# Single-residue changes in an antibody Fv against a clostridial anti-sigma factor antagonist

Target, an anti-sigma factor antagonist from Clostridia: MRLLHKKIGNTLVIRPEGELDMSVAEPFRQGVDQLLEQHPGCDLCLDLEAVSFIDSSGLGVILGRYKKLSATRLKMSICSPRPPVKRILELSGVMRIMPVYDSLEQLAQM

Starting Fv, numbered sequentially along each chain (H: heavy, L: light; target residues take no prefix): VH: QVQLVQSGAEVKKPGSSVKVSCKASGYSITYYATHWVRQAPGQGLEWIGYIWPELGMTEYNQKFKDKATITADESTNTAYMELSSLRSEDTAVYYCARLGIDNSYWGQGTLVTVSS VL: DIQMTQSPSTLSASVGDRVTITCSASSSDGLIHWYQQKPGKAPKLLIYTADNLASGVPARFSGSGSGTEFTLTISSLQPDDFATYYCHQWDLNGNTFGQGTKVEVK

Predicted structure:
Amino acid sequence: MRLLHKKIGNTLVIRPEGELDMSVAEPFRQGVDQLLEQHPGCDLCLDLEAVSFIDSSGLGVILGRYKKLSATRLKMSICSPRPPVKRILELSGVMRIMPVYDSLEQLAQM
Amino acid sequence: QVQLVQSGAEVKKPGSSVKVSCKASGYSITYYATHWVRQAPGQGLEWIGYIWPELGMTEYNQKFKDKATITADESTNTAYMELSSLRSEDTAVYYCARLGIDNSYWGQGTLVTVSS
Amino acid sequence: DIQMTQSPSTLSASVGDRVTITCSASSSDGLIHWYQQKPGKAPKLLIYTADNLASGVPARFSGSGSGTEFTLTISSLQPDDFATYYCHQWDLNGNTFGQGTKVEVK
């Protein structure tokens, strides 16, 4: 699985594409972990603009990274979720755990 | 393929305890919540709680917080639920399940009968 | 804890009937699912996130609603559809099932 990435300040922004489901959960987890290891001390933002669907396996990867970052006092956020994905994040309770921004510009202002 | 296999039926006396196992295959229980749900004879489904090992999360229905203890052994890919201080009203079929957003997988159920 | 109240508790119907079951949640939080259960069997997911058919579920099943009010509809009841139906609320802090609606032969 290819993950596009860039840094904005001290935040590593990672953009996965497609569906975040059981078939891609492990490659996605490994890819994010590798990028975090290559950029130590960075906060994480997952840019979900290119993500069409997320299931509970995808939520597990997101929450697992949140827990991992929190253990080292780093922050995690989500930006640009499409409406169907944002509905899942909202109703499942993820938005009570981490910030969800409508765009990368909103992230940069905070 | 995803499969959940539960331990066999139990007959218990009031005041005793029981531990029901749920062995998963086709996936790792580390990365998913394993839920427990009971159904008393002729009654509806009651959610007991879940364990989500990677997240270090265990959540309980308040009704069952002093009754049930949910654990997991990641090395054997097996979840457990222990029921304590059994009473006759705890007689039920107990299911383990992976309750996803767009899918669900259920064990075959374990009948626990509490009688004197 | 969240409460889920279904209506009716029991419904008598004939093959070919349109069947409607409602579910009222005490909170607008949570993802709403519908399950079918037959005697001696584990529940089967029919509808996820209020209005999406689960894989392999016949098109005569549909879900609707938002907020705290939700509906399961069977457009033309078939013999295989006599069962008990549960609404279910999924959330990271906990889950809740409705009390169930038994659909039985008239």

All structures and binding effects described here are inferred by computation, and none has been measured.

## Round 1. H:Asp102 to Pro

For H:Asp102 to Pro, the predicted verdict is a loss, and the starting design remains the baseline.

In CDR-H3, the aspartate rests against Phe53 but lies close to the like-charged Asp55. Proline removes that charge and touches Asp21 instead of Phe53. The pose also shifts: H:Ile101 leaves Ser56 and Leu59, and H:Glu54 loses its salt bridge to Arg29, while contacts form with Met22, Ala25 and Gly64. Proline's rigid backbone may reshape the loop at a cost that outweighs the relief of repulsion.

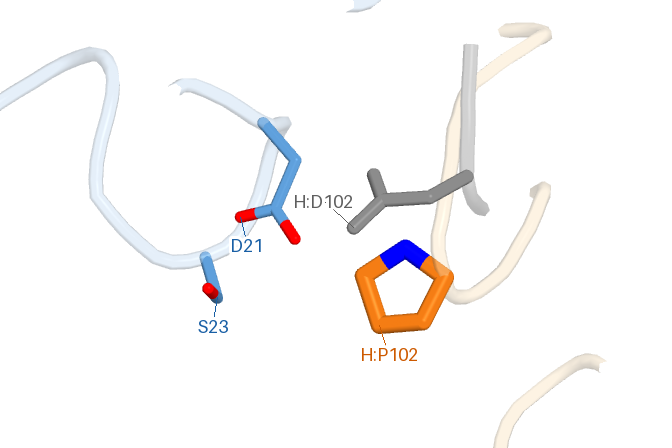
H:Asp102 (gray, from the old binder laid onto the new pose) to Pro (orange), with target residues Asp21 and Ser23 in blue. These views use one predicted model apiece and draw its polar contacts as dashes; the text goes by what most predictions agree on, which may be fewer bonds.

## Round 2. L:Asn93 to Trp

Taken on its own, L:Asn93 to Trp appears to favor binding in the model. It is carried forward as the new baseline.

The asparagine, in CDR-L3, only grazes Arg96. Tryptophan lies against Gly93, Arg96 and Ile97, and L:Asp91 gains contact with Ser92. A broad indole ring suits a surface made of exposed glycine backbone, an arginine's long side chain and an isoleucine. Covering this patch probably more than repays the contacts that L:Trp90 loses with Leu59 and Ser92, and L:Leu92 with Gly93.

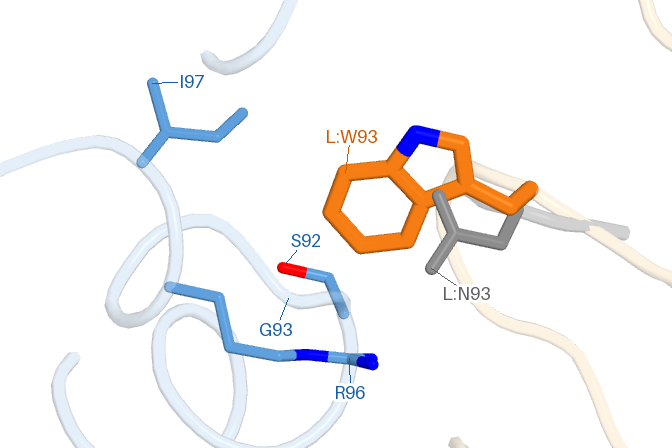
L:Asn93 to Trp, with target residues Ser92, Gly93, Arg96 and Ile97.

## Round 3. L:Asp29 to Glu

L:Asp29 to Glu, compared with the baseline, is predicted to preserve affinity for the target. It is not adopted.

This CDR-L1 aspartate has only marginal contact with Leu91. Glutamate, one methylene longer, reaches Arg96 and forms a salt bridge. Arg96 already pairs with L:Asp91, so a second acidic partner may add little.

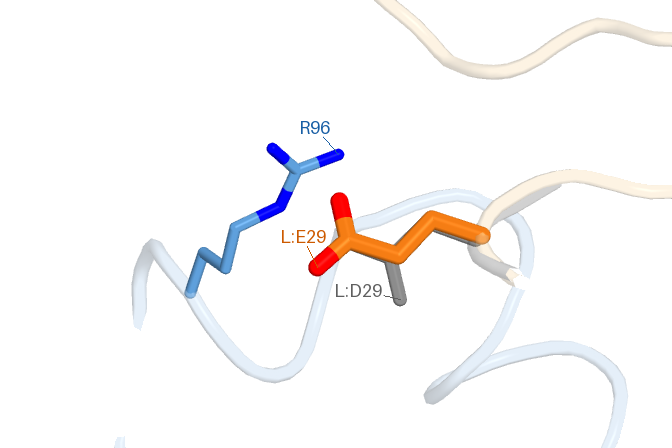
L:Asp29 to Glu, with target residue Arg96.

## Round 4. H:Tyr31 to Arg

H:Tyr31 to Arg makes no clear difference to predicted complex formation, and the baseline stands.

The tyrosine, in CDR-H1, leans on Arg29. Arginine keeps that contact and adds a salt bridge to Glu26, but it also brings a positive charge next to Arg29, and H:Glu54 loses its bridge to Arg65. On this surface of mixed charge, the gains and costs plausibly cancel.

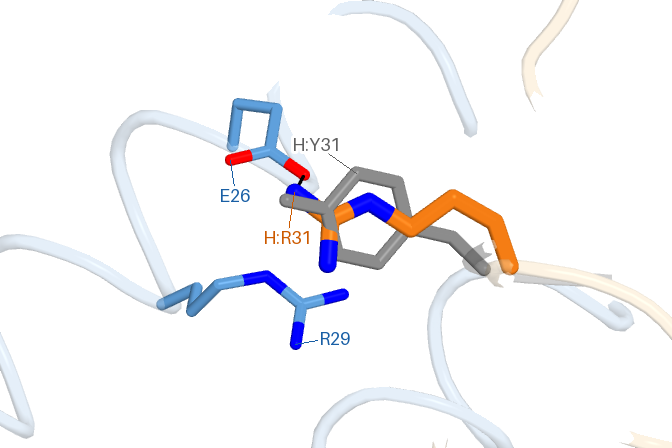
H:Tyr31 to Arg, with target residues Glu26 and Arg29.

## Round 5. L:Asp51 to Thr

According to the predictions, L:Asp51 to Thr appears to be neutral. The baseline keeps its aspartate.

That aspartate, in CDR-L2, forms a salt bridge with Arg87, whereas the uncharged threonine makes no persistent contact with the target. The ion pair therefore seems dispensable, perhaps because water solvates these charges about as well as they stabilize each other.

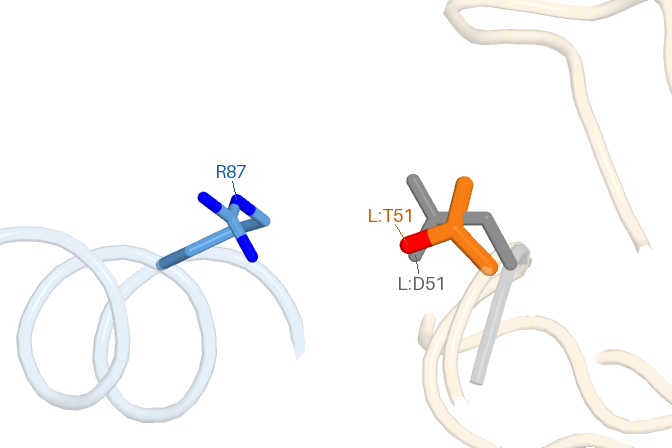
L:Asp51 to Thr, with target residue Arg87.

## Round 6. H:Tyr32 to Phe

With H:Tyr32 to Phe, the Fv is expected to bind about as tightly as the baseline, which is retained.

The CDR-H1 tyrosine sits against Ser57. Phenylalanine holds that contact and also reaches Met22. The result suggests that the hydroxyl contributes little, and that the added nonpolar contact is too minor to matter.

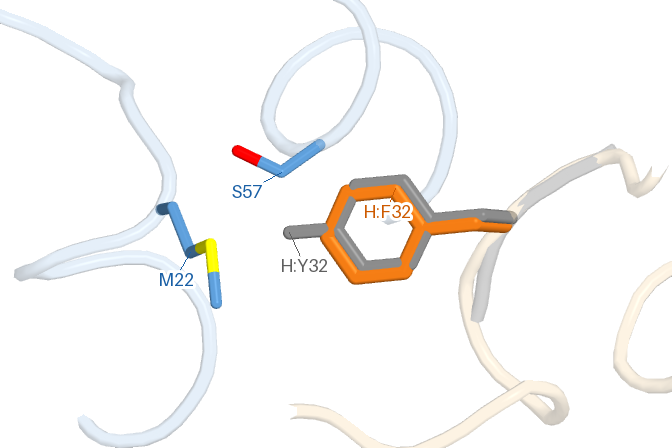
H:Tyr32 to Phe, with target residues Met22 and Ser57.

## Round 7. L:Gly30 to Ser

The computed verdict on L:Gly30 to Ser is a loss, so glycine stays.

This CDR-L1 glycine makes a main-chain hydrogen bond with the backbone of Leu91. With serine, the bond disappears and only a glancing contact remains. Glycine can adopt backbone angles and approach distances that other residues tolerate poorly, and either property may be needed here.

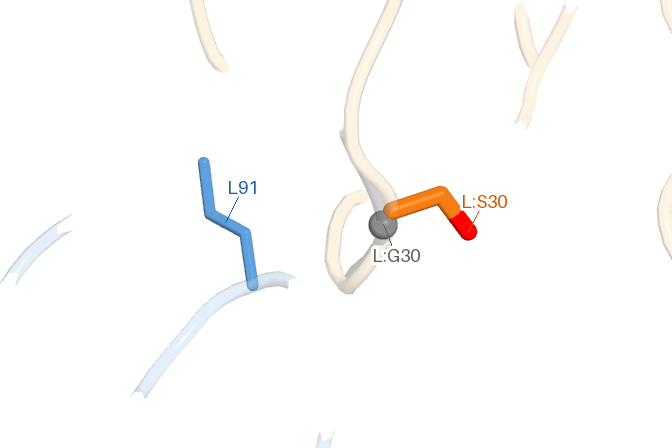
L:Gly30 to Ser, with target residue Leu91.

## Round 8. L:Ser28 to Arg

On its own, L:Ser28 to Arg appears binding-neutral in the model and is not kept.

The serine lies in CDR-L1 at the edge of the interface, just brushing Leu91. Arginine does no more, and its extra length and charge find no partner on the target.

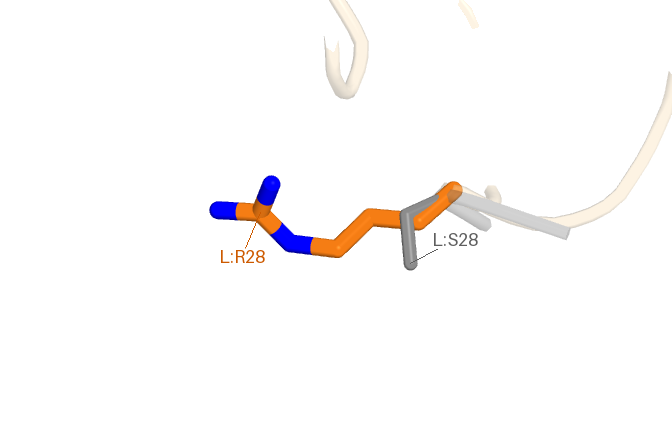
L:Ser28 to Arg, with no target residue close enough to be drawn.

## Round 9. L:Ser28 to Thr

Relative to the baseline, L:Ser28 to Thr is predicted to leave affinity about the same. Serine is retained.

Threonine adds a methyl group and makes the same faint contact with Leu91. Since a small branched residue and a long charged one behave alike, this side chain probably has little part in recognition.

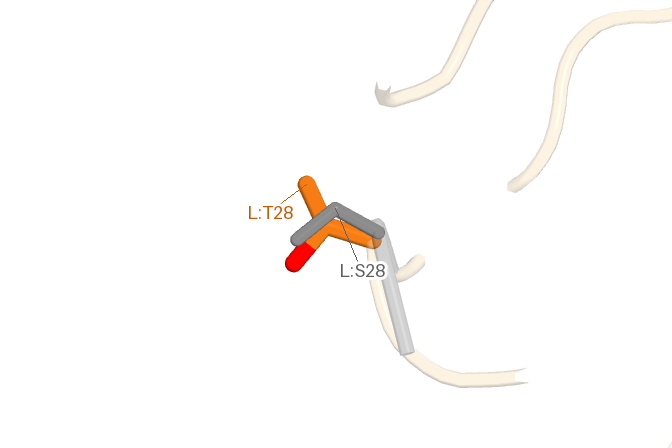
L:Ser28 to Thr, with no target residue close enough to be drawn.

## Round 10. L:Leu92 to Tyr

The predicted consequence of L:Leu92 to Tyr for complex formation is a large loss. The baseline is unchanged.

This CDR-L3 leucine fits against Leu63 and Ser92, and its backbone hydrogen-bonds to that of Ser92. The tyrosine variant cannot be placed on the target with confidence, so its contacts cannot be interpreted. One possibility is that the site accommodates a compact aliphatic group but not a longer, rigid ring with a polar tip.

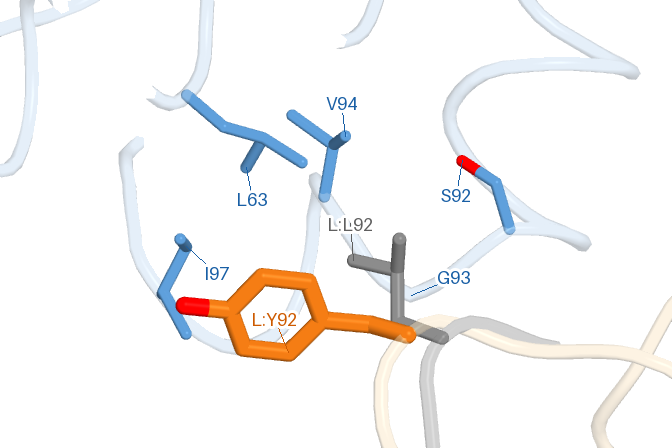
L:Leu92 to Tyr, with target residues Leu63, Ser92, Gly93, Val94 and Ile97.

## Round 11. H:Tyr32 to Leu

By the calculations, H:Tyr32 to Leu appears to boost binding. It joins L:Trp93 in the baseline.

Leucine contacts both Ser56 and Ser57, where tyrosine contacts only Ser57, although H:Glu54 loses its salt bridge to Arg29. Phenylalanine is neutral at this position, so removing the hydroxyl is not enough. A smaller, nonaromatic side chain may settle more easily against these helical serines.

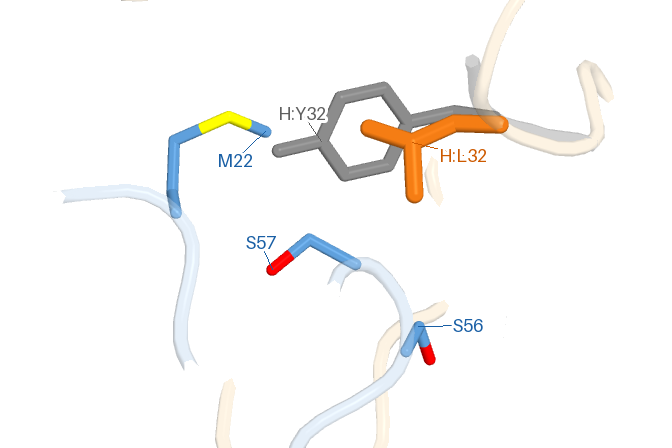
H:Tyr32 to Leu, with target residues Met22, Ser56 and Ser57.

## Round 12. H:Leu55 to Gln

H:Leu55 to Gln yields a binder predicted to be about as tight as the baseline, and it is not adopted.

The CDR-H2 leucine touches Leu63, and its backbone hydrogen-bonds to Lys67. Glutamine keeps the Leu63 contact but bonds instead to the backbone of Gly60 and Gly64. Elsewhere, the H:Glu54 bridge to Arg29 returns, while backbone bonds from H:Glu54 to Lys67 and from H:Ile101 to Ser56 are lost. Among these and other small shifts, one set of polar contacts seems to replace another of similar value.

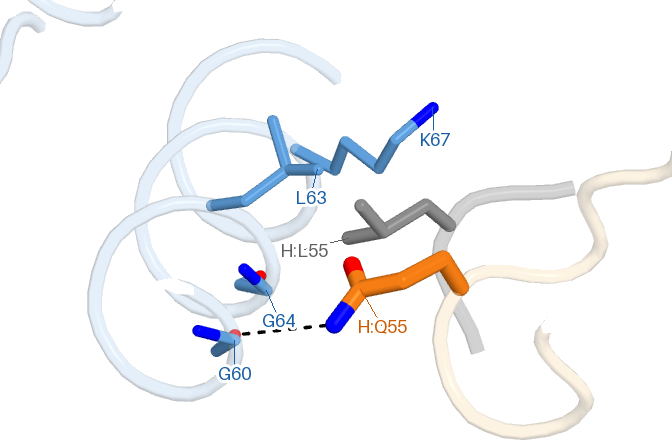
H:Leu55 to Gln, with target residues Gly60, Leu63, Gly64 and Lys67.

## Round 13. H:Glu54 to Leu

For H:Glu54 to Leu, the modelled verdict is a loss. Glutamate stays in the baseline.

This CDR-H2 glutamate forms a salt bridge with Arg65 and a backbone hydrogen bond to Lys67. Leucine gives up both to lie against Gly60 and Val61. CDR-H1 also shifts, gaining contacts with Met22 and Ala25 and losing those with Arg29 and Ser56, and H:Ile101 loses its bond to Ser56. An acid probably suits this basic neighborhood better, though the Arg65 bridge is unlikely to be the whole explanation, because it lapses without a net penalty in round 4.

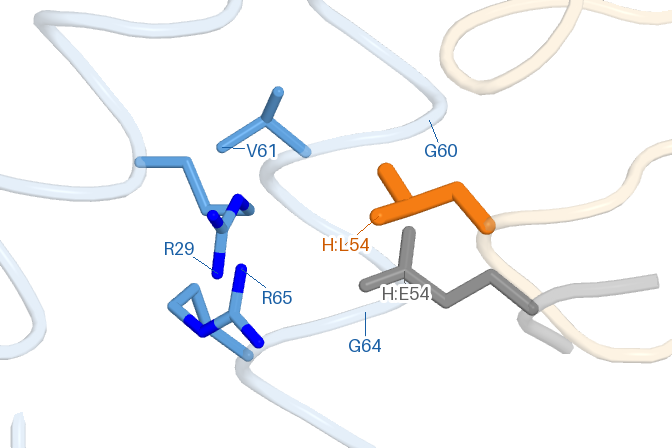
H:Glu54 to Leu, with target residues Arg29, Gly60, Val61, Gly64 and Arg65.

## Round 14. L:Thr49 to Trp

Taken alone, L:Thr49 to Trp appears to disfavor binding strongly in the model. It is discarded.

The threonine, in CDR-L2, makes a backbone hydrogen bond to Arg87. Tryptophan loses it and presses against Phe53 and Ile88. Meanwhile, H:Ile101 and L:Tyr48 both lose Phe53, and L:Trp90 replaces L:Leu31 at Ser92. The indole seems to crowd out existing partners on a hydrophobic patch that is already covered.

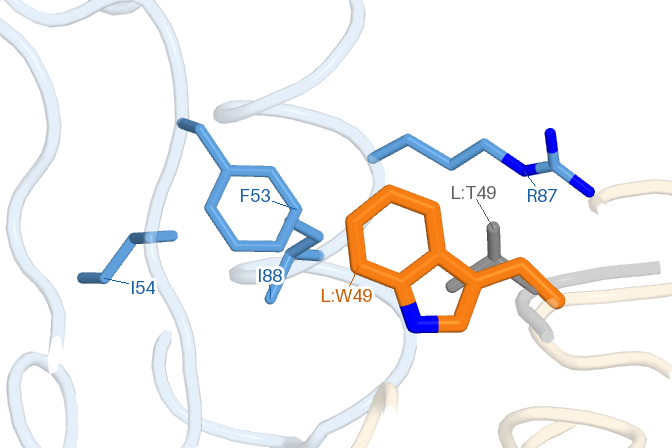
L:Thr49 to Trp, with target residues Phe53, Ile54, Arg87 and Ile88.

## Round 15. H:Asp102 to Arg

H:Asp102 to Arg, compared with the baseline, is predicted to enhance affinity for the target. It is carried forward.

Arginine keeps the contact with Phe53, ends the like-charge encounter with Asp55, and forms salt bridges with Glu19 and Asp21. H:Leu32 and H:Ile101 lose their contacts with Ser56. Proline also removes the negative charge yet fares worse, so the benefit probably comes from complementing this acidic cluster while staying on Phe53.

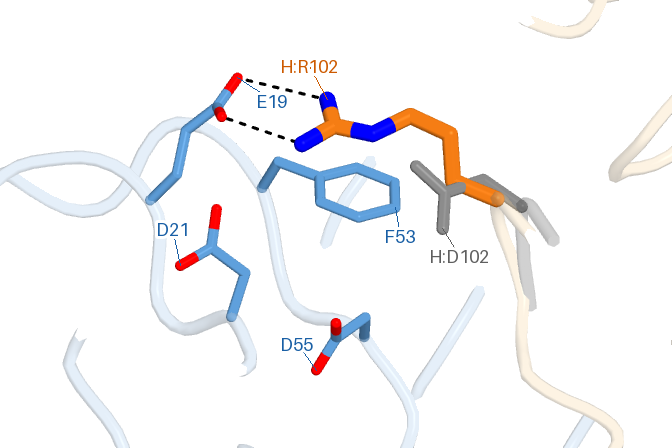
H:Asp102 to Arg, with target residues Glu19, Asp21, Phe53 and Asp55.

## Round 16. H:Gly26 to Ala

H:Gly26 to Ala has no clear effect on predicted complex formation, and the baseline is kept.

The CDR-H1 glycine only skims Met22, and alanine has no lasting contact with the target. Unlike L:Gly30, this glycine makes no hydrogen bond across the interface, which may explain its tolerance.

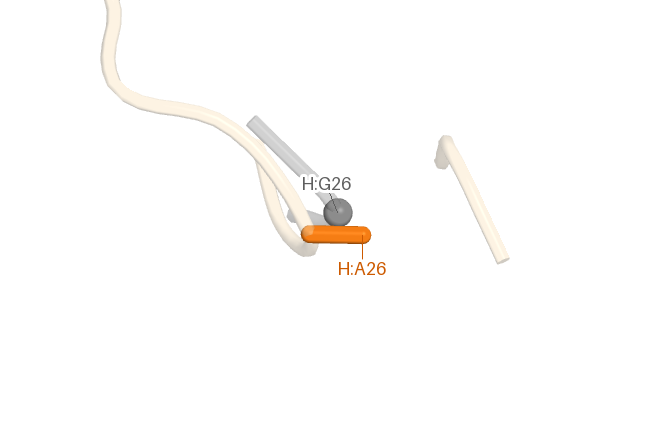
H:Gly26 to Ala, with no target residue close enough to be drawn.

## Final design

The best design combines L:Asn93 to Trp, H:Tyr32 to Leu and H:Asp102 to Arg. It is predicted to bind far better than the starting Fv, with a confidently modelled interface.

Final sequence: VH: QVQLVQSGAEVKKPGSSVKVSCKASGYSITYLATHWVRQAPGQGLEWIGYIWPELGMTEYNQKFKDKATITADESTNTAYMELSSLRSEDTAVYYCARLGIRNSYWGQGTLVTVSS VL: DIQMTQSPSTLSASVGDRVTITCSASSSDGLIHWYQQKPGKAPKLLIYTADNLASGVPARFSGSGSGTEFTLTISSLQPDDFATYYCHQWDLWGNTFGQGTKVEVK

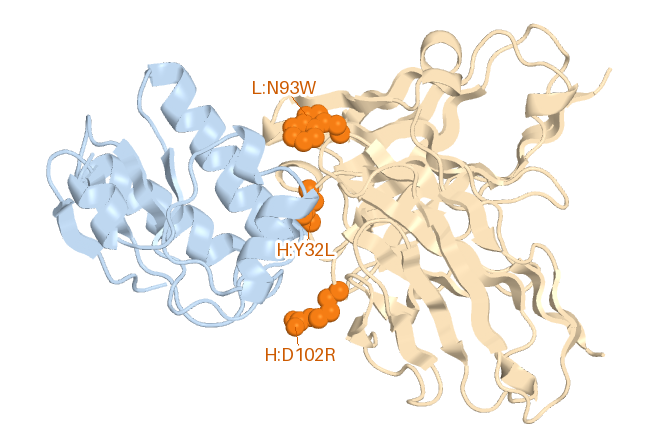
The whole final complex, with the target in pale blue, the binder in pale orange and the side chains that differ from the start as orange spheres.

## What the predictions favor against this target

On the light chain, the predictions favor close packing along the target stretch from Leu91 to Ile97. This calls for a broad aromatic at L:93 over Gly93, Arg96 and Ile97, and a compact leucine at L:92 against Leu63, Ser92 and Val94. Glycine is preferred at L:30, where it pairs with the backbone of Leu91.

On the heavy chain, they favor a long basic residue at H:102 facing Glu19 and Asp21, an acid at H:54 near Arg65 and Lys67, and leucine over an aromatic at H:32 beside Ser57. H:Trp52, H:Ile101, L:Leu31 and L:Tyr48 supply further packing on Gly60, Leu63, Phe53 and Ile88, although their importance is untested.

The predictions argue against large rings at L:49 and L:92, serine at L:30, proline at H:102 and leucine at H:54. Adding salt bridges at L:29 or H:31, or removing one at L:51, makes little predicted difference. The favored changes cover underused surface or correct a charge mismatch while leaving the existing contacts with Phe53 and Leu63 in place.